# A nanobody against bacterial single-stranded DNA-binding protein

The target, a bacterial single-stranded DNA-binding protein, has the sequence: MNINQLVVAGRLTKDAENSQTQKGTSMSKFRLAVNDRRNDDTLFLNVLCFGKMAEALGPHLNKGLLVGVQGKLKIDDYEDKEGVKRTSVCVMADDISLGPKNGDGASKSKSSESSDESVPF

The starting nanobody, numbered sequentially like the target, is: QVQLVESGGGLVQAGGSLRLSCAASGSIGGLNIMGWYRQAPGKQRELVAAINSGGGTLYADSVKGRFTISRDNAKNTVYLQMNSLKPGDTAVYYCNLERYFFDYIRDYWGQGTQVTVSS

Co-folded model of the target and the binder:
Amino acid sequence: MNINQLVVAGRLTKDAENSQTQKGTSMSKFRLAVNDRRNDDTLFLNVLCFGKMAEALGPHLNKGLLVGVQGKLKIDDYEDKEGVKRTSVCVMADDISLGPKNGDGASKSKSSESSDESVPF
Amino acid sequence: QVQLVESGGGLVQAGGSLRLSCAASGSIGGLNIMGWYRQAPGKQRELVAAINSGGGTLYADSVKGRFTISRDNAKNTVYLQMNSLKPGDTAVYYCNLERYFFDYIRDYWGQGTQVTVSS
Repeated sequence: MNINQLVVAGRLTKDAENSQTQKGTSMSKFRLAVNDRRNDDTLFLNVLCFGKMAEALGPHLNKGLLVGVQGKLKIDDYEDKEGVKRTSVCVMADDISLGPKNGDGASKSKSSESSDESVPF
Repeated sequence: QVQLVESGGGLVQAGGSLRLSCAASGSIGGLNIMGWYRQAPGKQRELVAAINSGGGTLYADSVKGRFTISRDNAKNTVYLQMNSLKPGDTAVYYCNLERYFFDYIRDYWGQGTQVTVSS
């Protein structure tokens, strides 16, 4: 059984960082603040996406925008080039839905052409 | 920490076939792309083919239809099946692994394996 799915909604803490891999694949990364109203607490999640979704949505992923993210949780241990052990935790986005831009009732801009792009390219 | 070991290069006549293998030692979980670059004498290294951890592939135009990349995630191994080889395919072929983390990209290169296609 292979189940790894995470669905969250939150607001960007900063504008997304948009870049390309060495192979020319678009990459967008950002951090969400996800409120837990039961505990008056905030969960911070790193989100990474690649490909057509990153290319199409990256320029629109600005600080404060409400987004919904469906994707896969990735937790990776690695050693950097200085030999320091590190842990990377992020959501690999399969789909991103843009919420209204601080507006009430404004139609959200949804890039529903995004495919399942949970890996680079 | 991670090392790439290539095998399968050699001398082959035009029209022949070779299969390259590249095995990654160590843990390479998470998002990654494995692939092959080649460099002929006096030329720049060029991408030949790449395959991501989810099975998506990318090929240089010069090899489409002749080369097939595949991977075995359980063995952390990538394969390049090279068919209908031409003298122009003569080069040193380098395995590449690119690992993606949220705030860091780490890549690794093999030592290269010579492929020589005689006419």

The site lies mainly on target strands, where nonpolar Met27, Leu48, Phe50 and Met92 mix with charged Lys29, Lys74 and Asp76. Target loops add Gln22, Lys23, Lys81 and the terminal Phe121.

All structures and effects here come from computation, not experiment. Each trial alters the parent, the best design so far. Changed residues belong to the binder, and the residues they touch to the target.

## The binder loops around target Asp76 and Phe121

Trial 1 makes N52E+E98V+Y100F in CDR2 and CDR3 of the starting design, which has no reliable placement on the target. The verdict is reduced predicted binding. The variant cannot be placed either, so contacts offer no explanation.

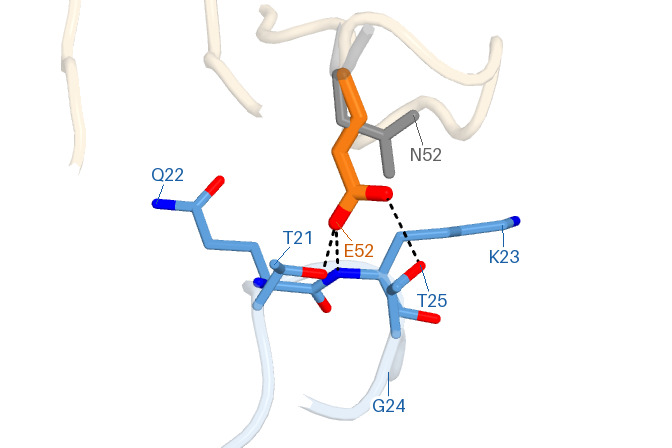
N52E near target Thr21 to Thr25, with the old binder laid onto the new pose, the old side chain gray, the new orange and target residues blue. Here and below, any dashes link polar atoms that lie close in one sampled model; the discussion ignores those that don't recur across predictions.

Trial 2 makes G30S in CDR1, again with no known contacts beforehand. Engineered into the parent, it tightens predicted binding and is kept. Ser30 hydrogen-bonds to Asp76 through both backbone and hydroxyl, plausibly anchoring a flexible loop.

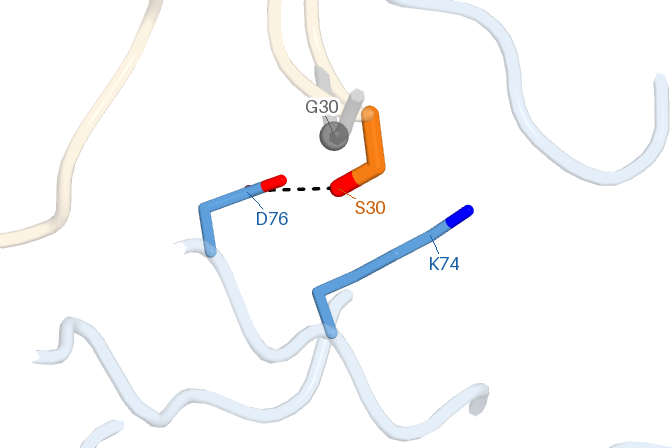
G30S with target Lys74 and Asp76.

Trial 3, G29H, replaces a CDR1 glycine that grazes Asp76. The change is predicted to make the nanobody bind worse. Its placement becomes uncertain, perhaps because the loop needs glycine's small size or backbone freedom.

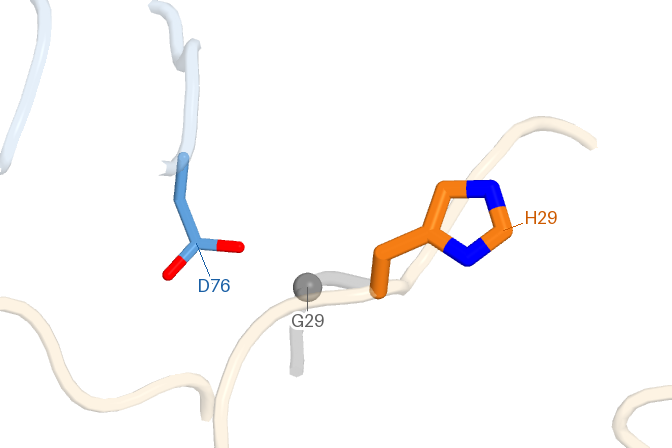
G29H with target Asp76.

Trial 4, L58E, replaces a CDR2 leucine resting against Phe121. The binder bearing it is expected to stick less well than the parent. No dependable pose remains, and a carboxylate is probably a poor partner for the phenyl ring.

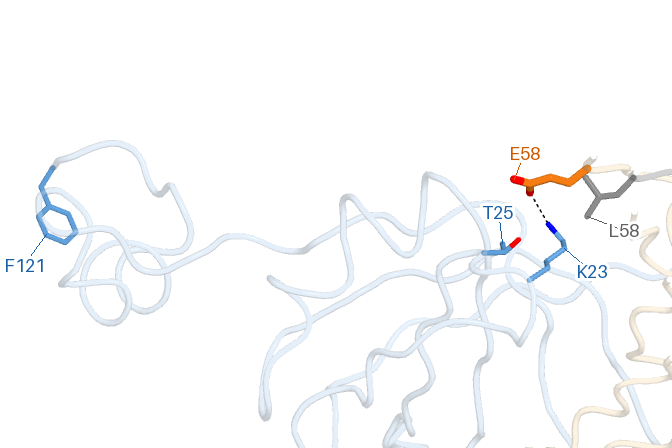
L58E with target Lys23, Thr25 and Phe121.

Trial 5, L31I, alters a CDR1 leucine touching Lys74 and Val119. The verdict is improved predicted binding, and the change is carried forward. Ile31 keeps Lys74 and trades Val119 for Phe50 and Met92, suggesting that its shape better fits this nonpolar patch.

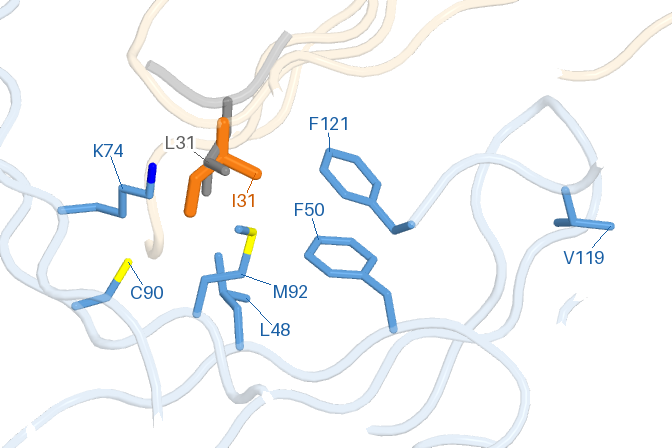
L31I with target Phe50, Lys74, Met92 and Val119.

## CDR3 and the target strands

Trial 6 makes Y100F+F101Y+D107S in CDR3. Tyr100 lies against Thr21, Met27 and Phe50, Phe101 meets Asp76, Tyr78 and Ser88, and Asp107 brushes Gln22. Together the changes greatly tighten modelled binding, and all enter the parent. Both rings keep their partners, Ser107 hydrogen-bonds to Gln22, and binder Asn52 gains a hydrogen bond to the Phe121 backbone. The new bonds and a less polar ring beside Met27 may all help, but no change is isolated.

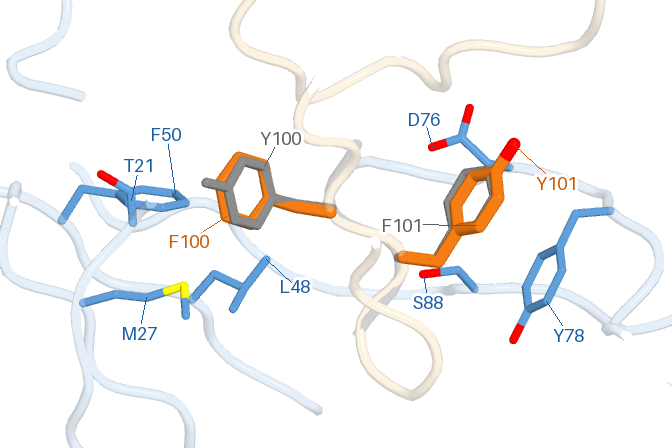
Y100F+F101Y with target Met27, Phe50, Asp76 and Tyr78.

Trial 7 makes G29S+G54S+F102W. Gly29 grazes Asp76, and Gly54 in CDR2 has no lasting contact. Phe102 nestles among Lys29, Asn46, Val47, Leu48 and Cys90, its backbone hydrogen-bonding to Lys29 and Ser88. The set makes computed binding far worse. Trp102 keeps the backbone bonds and exchanges Cys90 for Phe30, while the serines hardly reach the target. These modest shifts do not explain so large a loss.

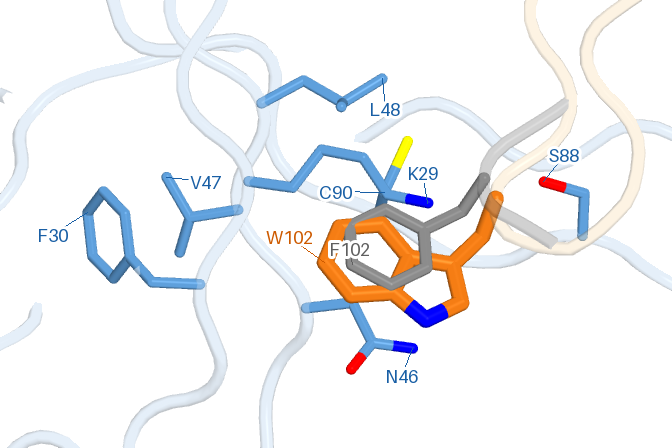
F102W with target Lys29, Phe30, Leu48 and Cys90.

Trial 8, I105T, shortens a CDR3 side chain lying on Met27 and Lys29. This binder is predicted to hold less well than the parent. Thr105 makes no stable contact, so the likely cost is lost nonpolar packing.

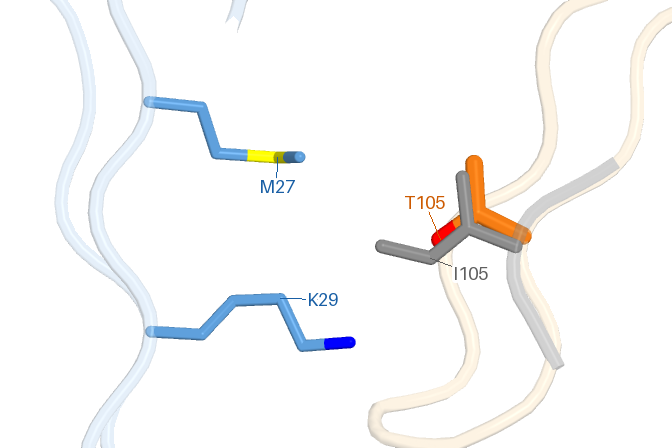
I105T with target Met27 and Lys29.

Trial 9, D103E, lengthens a CDR3 residue that skims Tyr78. The verdict is essentially unchanged predicted binding, and the parent stays. Glu103 forms a salt bridge with Arg31, whose benefit may be spent on desolvating the charges.

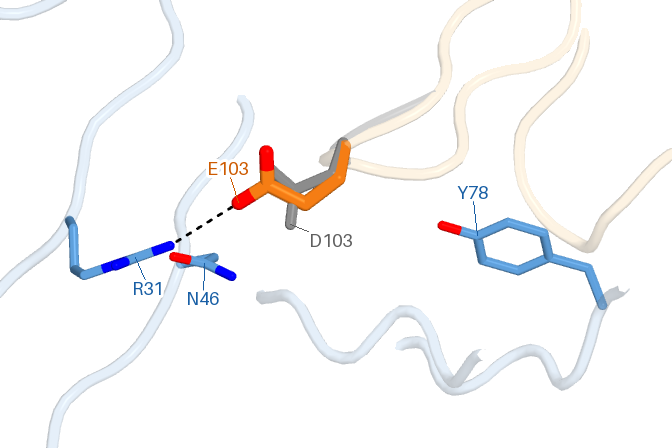
D103E with target Arg31, Asn46 and Tyr78.

## The target loops and neighbouring strands

Trial 10, N32W, enlarges a CDR1 residue at the edge of Phe121. Built into the parent, it roughly preserves modelled binding and is not adopted. Trp32 also scarcely meets Phe121, so its ring probably stays outside the interface.

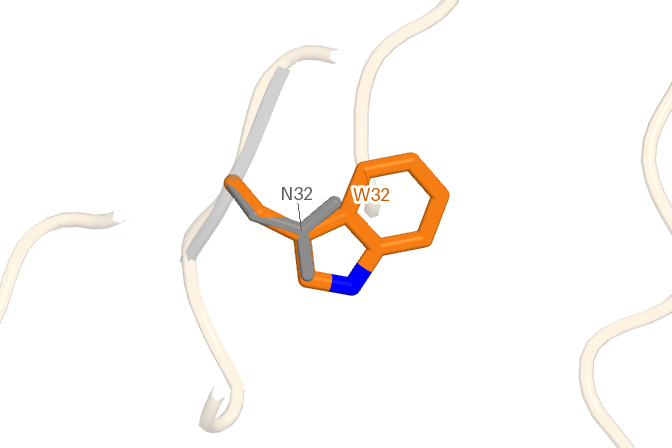
N32W, with no target residue near enough to draw.

Trial 11 makes I33Y+A50S+Y104E, one change in each CDR. Ile33 touches Thr21, Lys23 and Phe121, Ala50 brushes Lys23, and Tyr104 lies along Tyr78, Asp80 and Lys81. The variant is predicted to bind about the same and is set aside. Tyr33 keeps its partners, Ser50 hydrogen-bonds to Lys23, and Glu104 retains Tyr78 and Asp80 while bonding to the Lys81 backbone. These positions seem tolerant, though opposing effects could cancel.

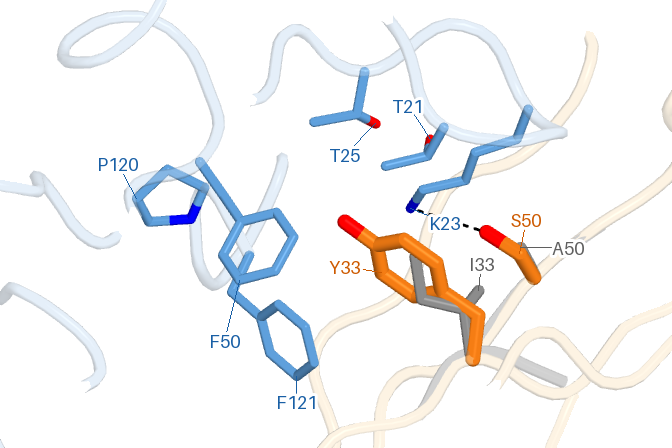
I33Y+A50S with target Thr21, Lys23 and Phe121.

Trial 12 makes N52Y+F100Y+I105D. Asn52 holds Phe121, Phe100 meets Thr21, Met27 and Phe50, and Ile105 covers Met27 and Lys29. The resulting binder is expected to stick worse than the parent. Tyr52 still touches Phe121 but hydrogen-bonds to Thr25 instead, and Tyr100 keeps the same neighbours. Asp105 forms a salt bridge with Lys29, which may not repay the lost packing.

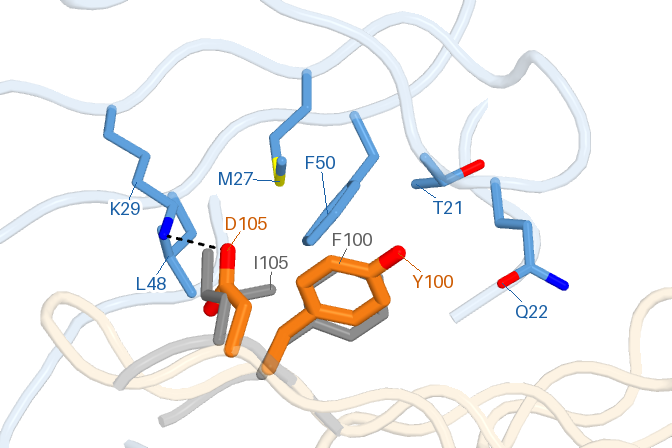
F100Y+I105D with target Thr21, Met27, Lys29 and Phe50.

Trial 13 makes G56K+F102E+I105Y. Gly56 in CDR2 has no regular partner, while Phe102 sits against Leu48 and its neighbours, and Ile105 against Met27 and Lys29. The verdict is greatly reduced predicted binding. The pose shifts, Lys56 reaches Glu117 and Phe121, and Tyr105 makes only glancing contact. Glu102 finds hydrogen bonds to Asn46 and the Val89 backbone but leaves Val47, Leu48 and Cys90. Charge at this largely nonpolar spot is a plausible cause, though not an isolated one.

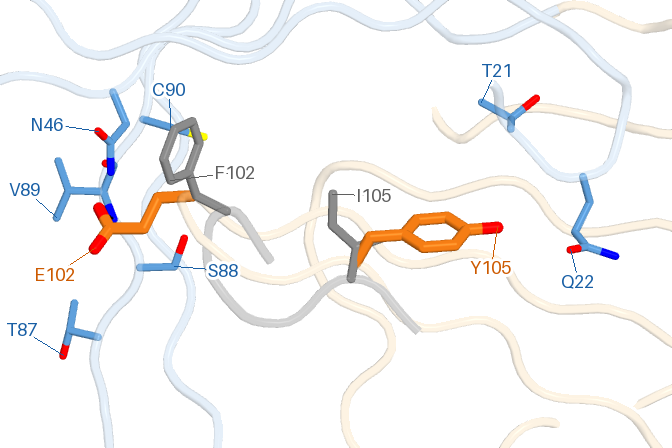
F102E+I105Y with target Thr21, Gln22, Asn46, Ser88 and Val89.

Trial 14 makes G29T+I31W+N52L. Gly29 grazes Asp76, Ile31 contacts Phe50, Lys74, Met92 and Phe121, and Asn52 bonds to Phe121. In the parent, these changes sharply loosen computed binding. Trp31 and Leu52 both lose Phe121, Thr29 only skims Lys74, and binder Ser30 loses its backbone bond to Asp76. Disturbing both regions at once may explain the size of the drop.

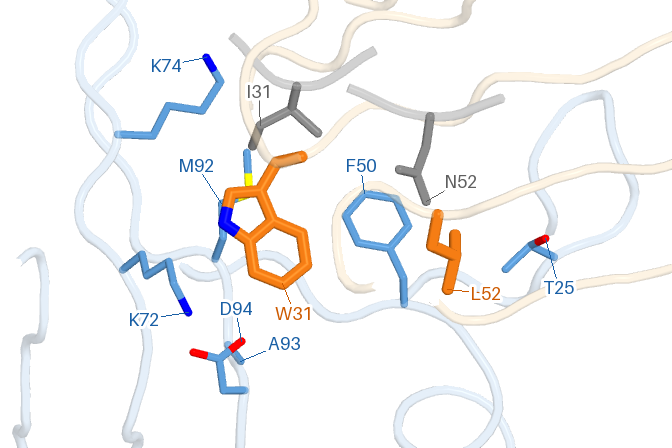
I31W+N52L with target Thr25, Phe50, Lys74 and Met92.

Trial 15 makes I31V+D103E+I105K, where Ile31 rests on the Phe50 patch, Asp103 skims Tyr78, and Ile105 spans Met27 and Lys29. The combination is predicted to make binding worse. Val31 keeps its partners, and Glu103 hydrogen-bonds to Lys29 and Ser88. Lys105 retains Met27 but leaves Lys29, possibly through charge repulsion.

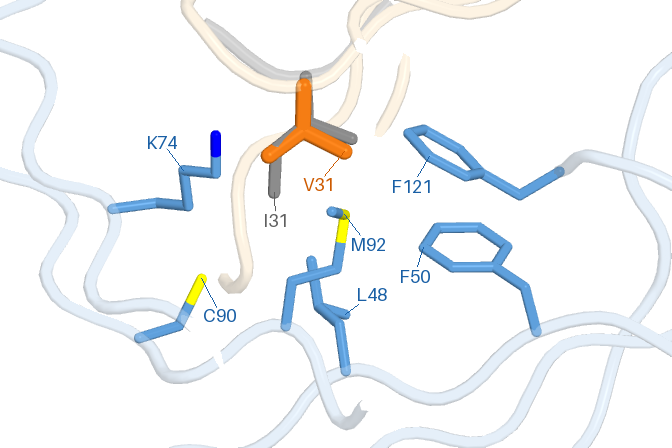
I31V with target Phe50, Lys74, Met92 and Phe121.

Trial 16 makes N32I+N52F+I105D. Asn32 brushes Phe121, Asn52 bonds to it, and Ile105 lies on Met27 and Lys29. This binder is modelled to hold more weakly than the parent. Ile32 loses contact, Phe52 moves to Thr25, and Asp105 again pairs with Lys29. Binder Ile31 and Ile33 also release Phe121, so the loss may have several sources.

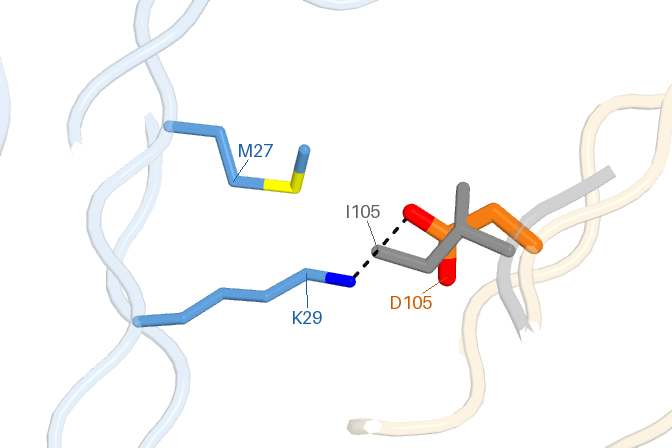
I105D with target Met27 and Lys29.

Trial 17 makes I33E+F102W+Y104D. Ile33 meets Thr21, Lys23 and Phe121, Phe102 occupies the Leu48 patch, and Tyr104 lines Tyr78, Asp80 and Lys81. The verdict is about equal predicted binding, so the parent remains. Glu33 hydrogen-bonds to Thr21, Lys23 and Thr25, Trp102 adds Phe30, and Asp104 keeps only Tyr78. The gains may offset the loss of Phe121 by binder positions 31, 33 and 52. Tryptophan at 102 thus appears acceptable in some settings, despite trial 7.

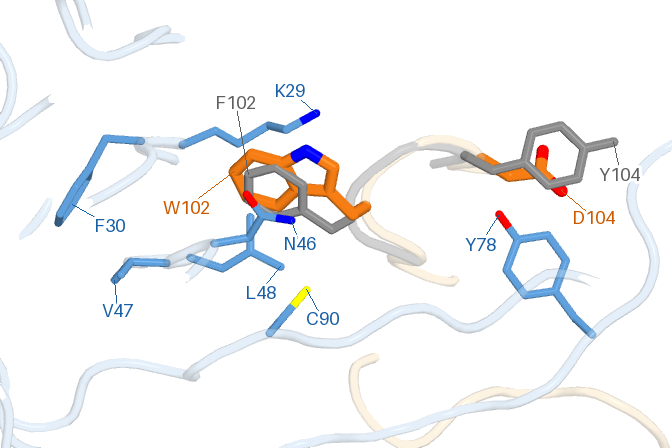
F102W+Y104D with target Phe30, Leu48, Tyr78 and Cys90.

Trial 18, N52V, alters only the asparagine that lies against Phe121 and bonds to its backbone. Introduced into the parent, it loosens predicted binding. Val52 merely grazes Met92, and binder Ile31 and Ile33 lose Phe121 too. The amide probably helps hold the target's tail against these side chains.

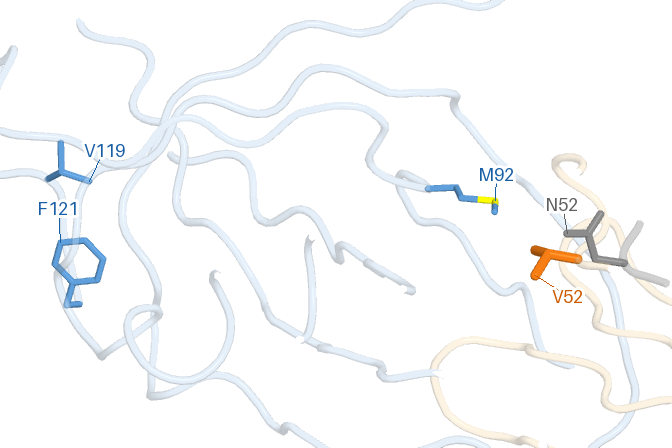
N52V with target Met92, Val119 and Phe121.

Trial 19, N32V, replaces the asparagine that brushes Phe121. The change is computed to make the nanobody bind worse. Val32 has no persistent contact, and binder Ile105 loses Lys29. Since tryptophan is tolerated and isoleucine appears in a losing set, branching near the backbone may disturb CDR1.

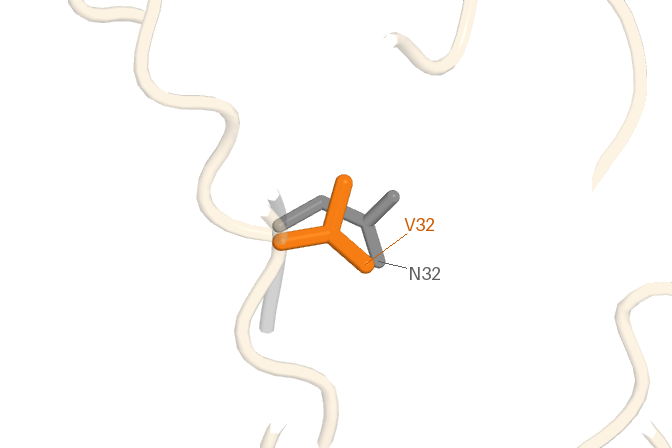
N32V, with no target residue within drawing distance.

## The whole interface

The best design carries G30S+L31I+Y100F+F101Y+D107S, has a confidently modelled interface and is predicted to bind far better than the start. Its sequence is: QVQLVESGGGLVQAGGSLRLSCAASGSIGSINIMGWYRQAPGKQRELVAAINSGGGTLYADSVKGRFTISRDNAKNTVYLQMNSLKPGDTAVYYCNLERFYFDYIRSYWGQGTQVTVSS

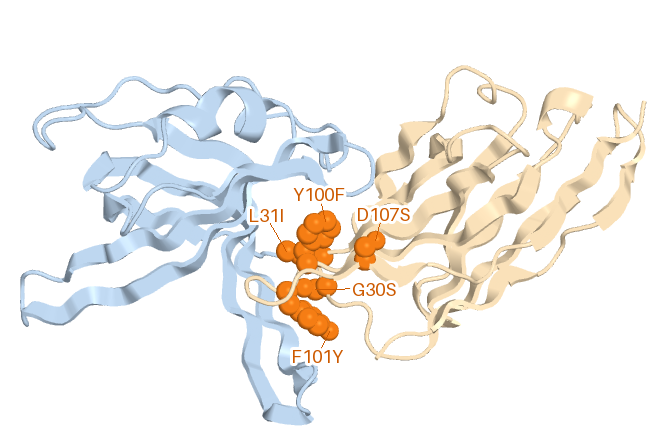
The final complex, with the target pale blue, the binder pale orange and side chains that differ from the start as orange spheres.

The predictions favor a binder that covers the target strands with nonpolar and aromatic side chains: Ile31 and Phe100 around target Phe50, Tyr101 against Tyr78, an aromatic residue at 102 on the Leu48 patch, and Ile105 across Met27 and Lys29. Around these, they favor small neutral hydrogen-bonding residues, with binder Ser30 on Asp76, Asn52 on the Phe121 backbone and, less certainly, Ser107 on Gln22.

Binder positions 33, 50, 103 and 104 appear more permissive. The predictions argue against replacing Gly29 or Asn52, placing glutamate at 58, using a β-branched residue at 32 or making 105 polar. Combined changes also caution against charge at 102. No variant with a new salt bridge improves predicted binding, so nonpolar packing is best not traded for one.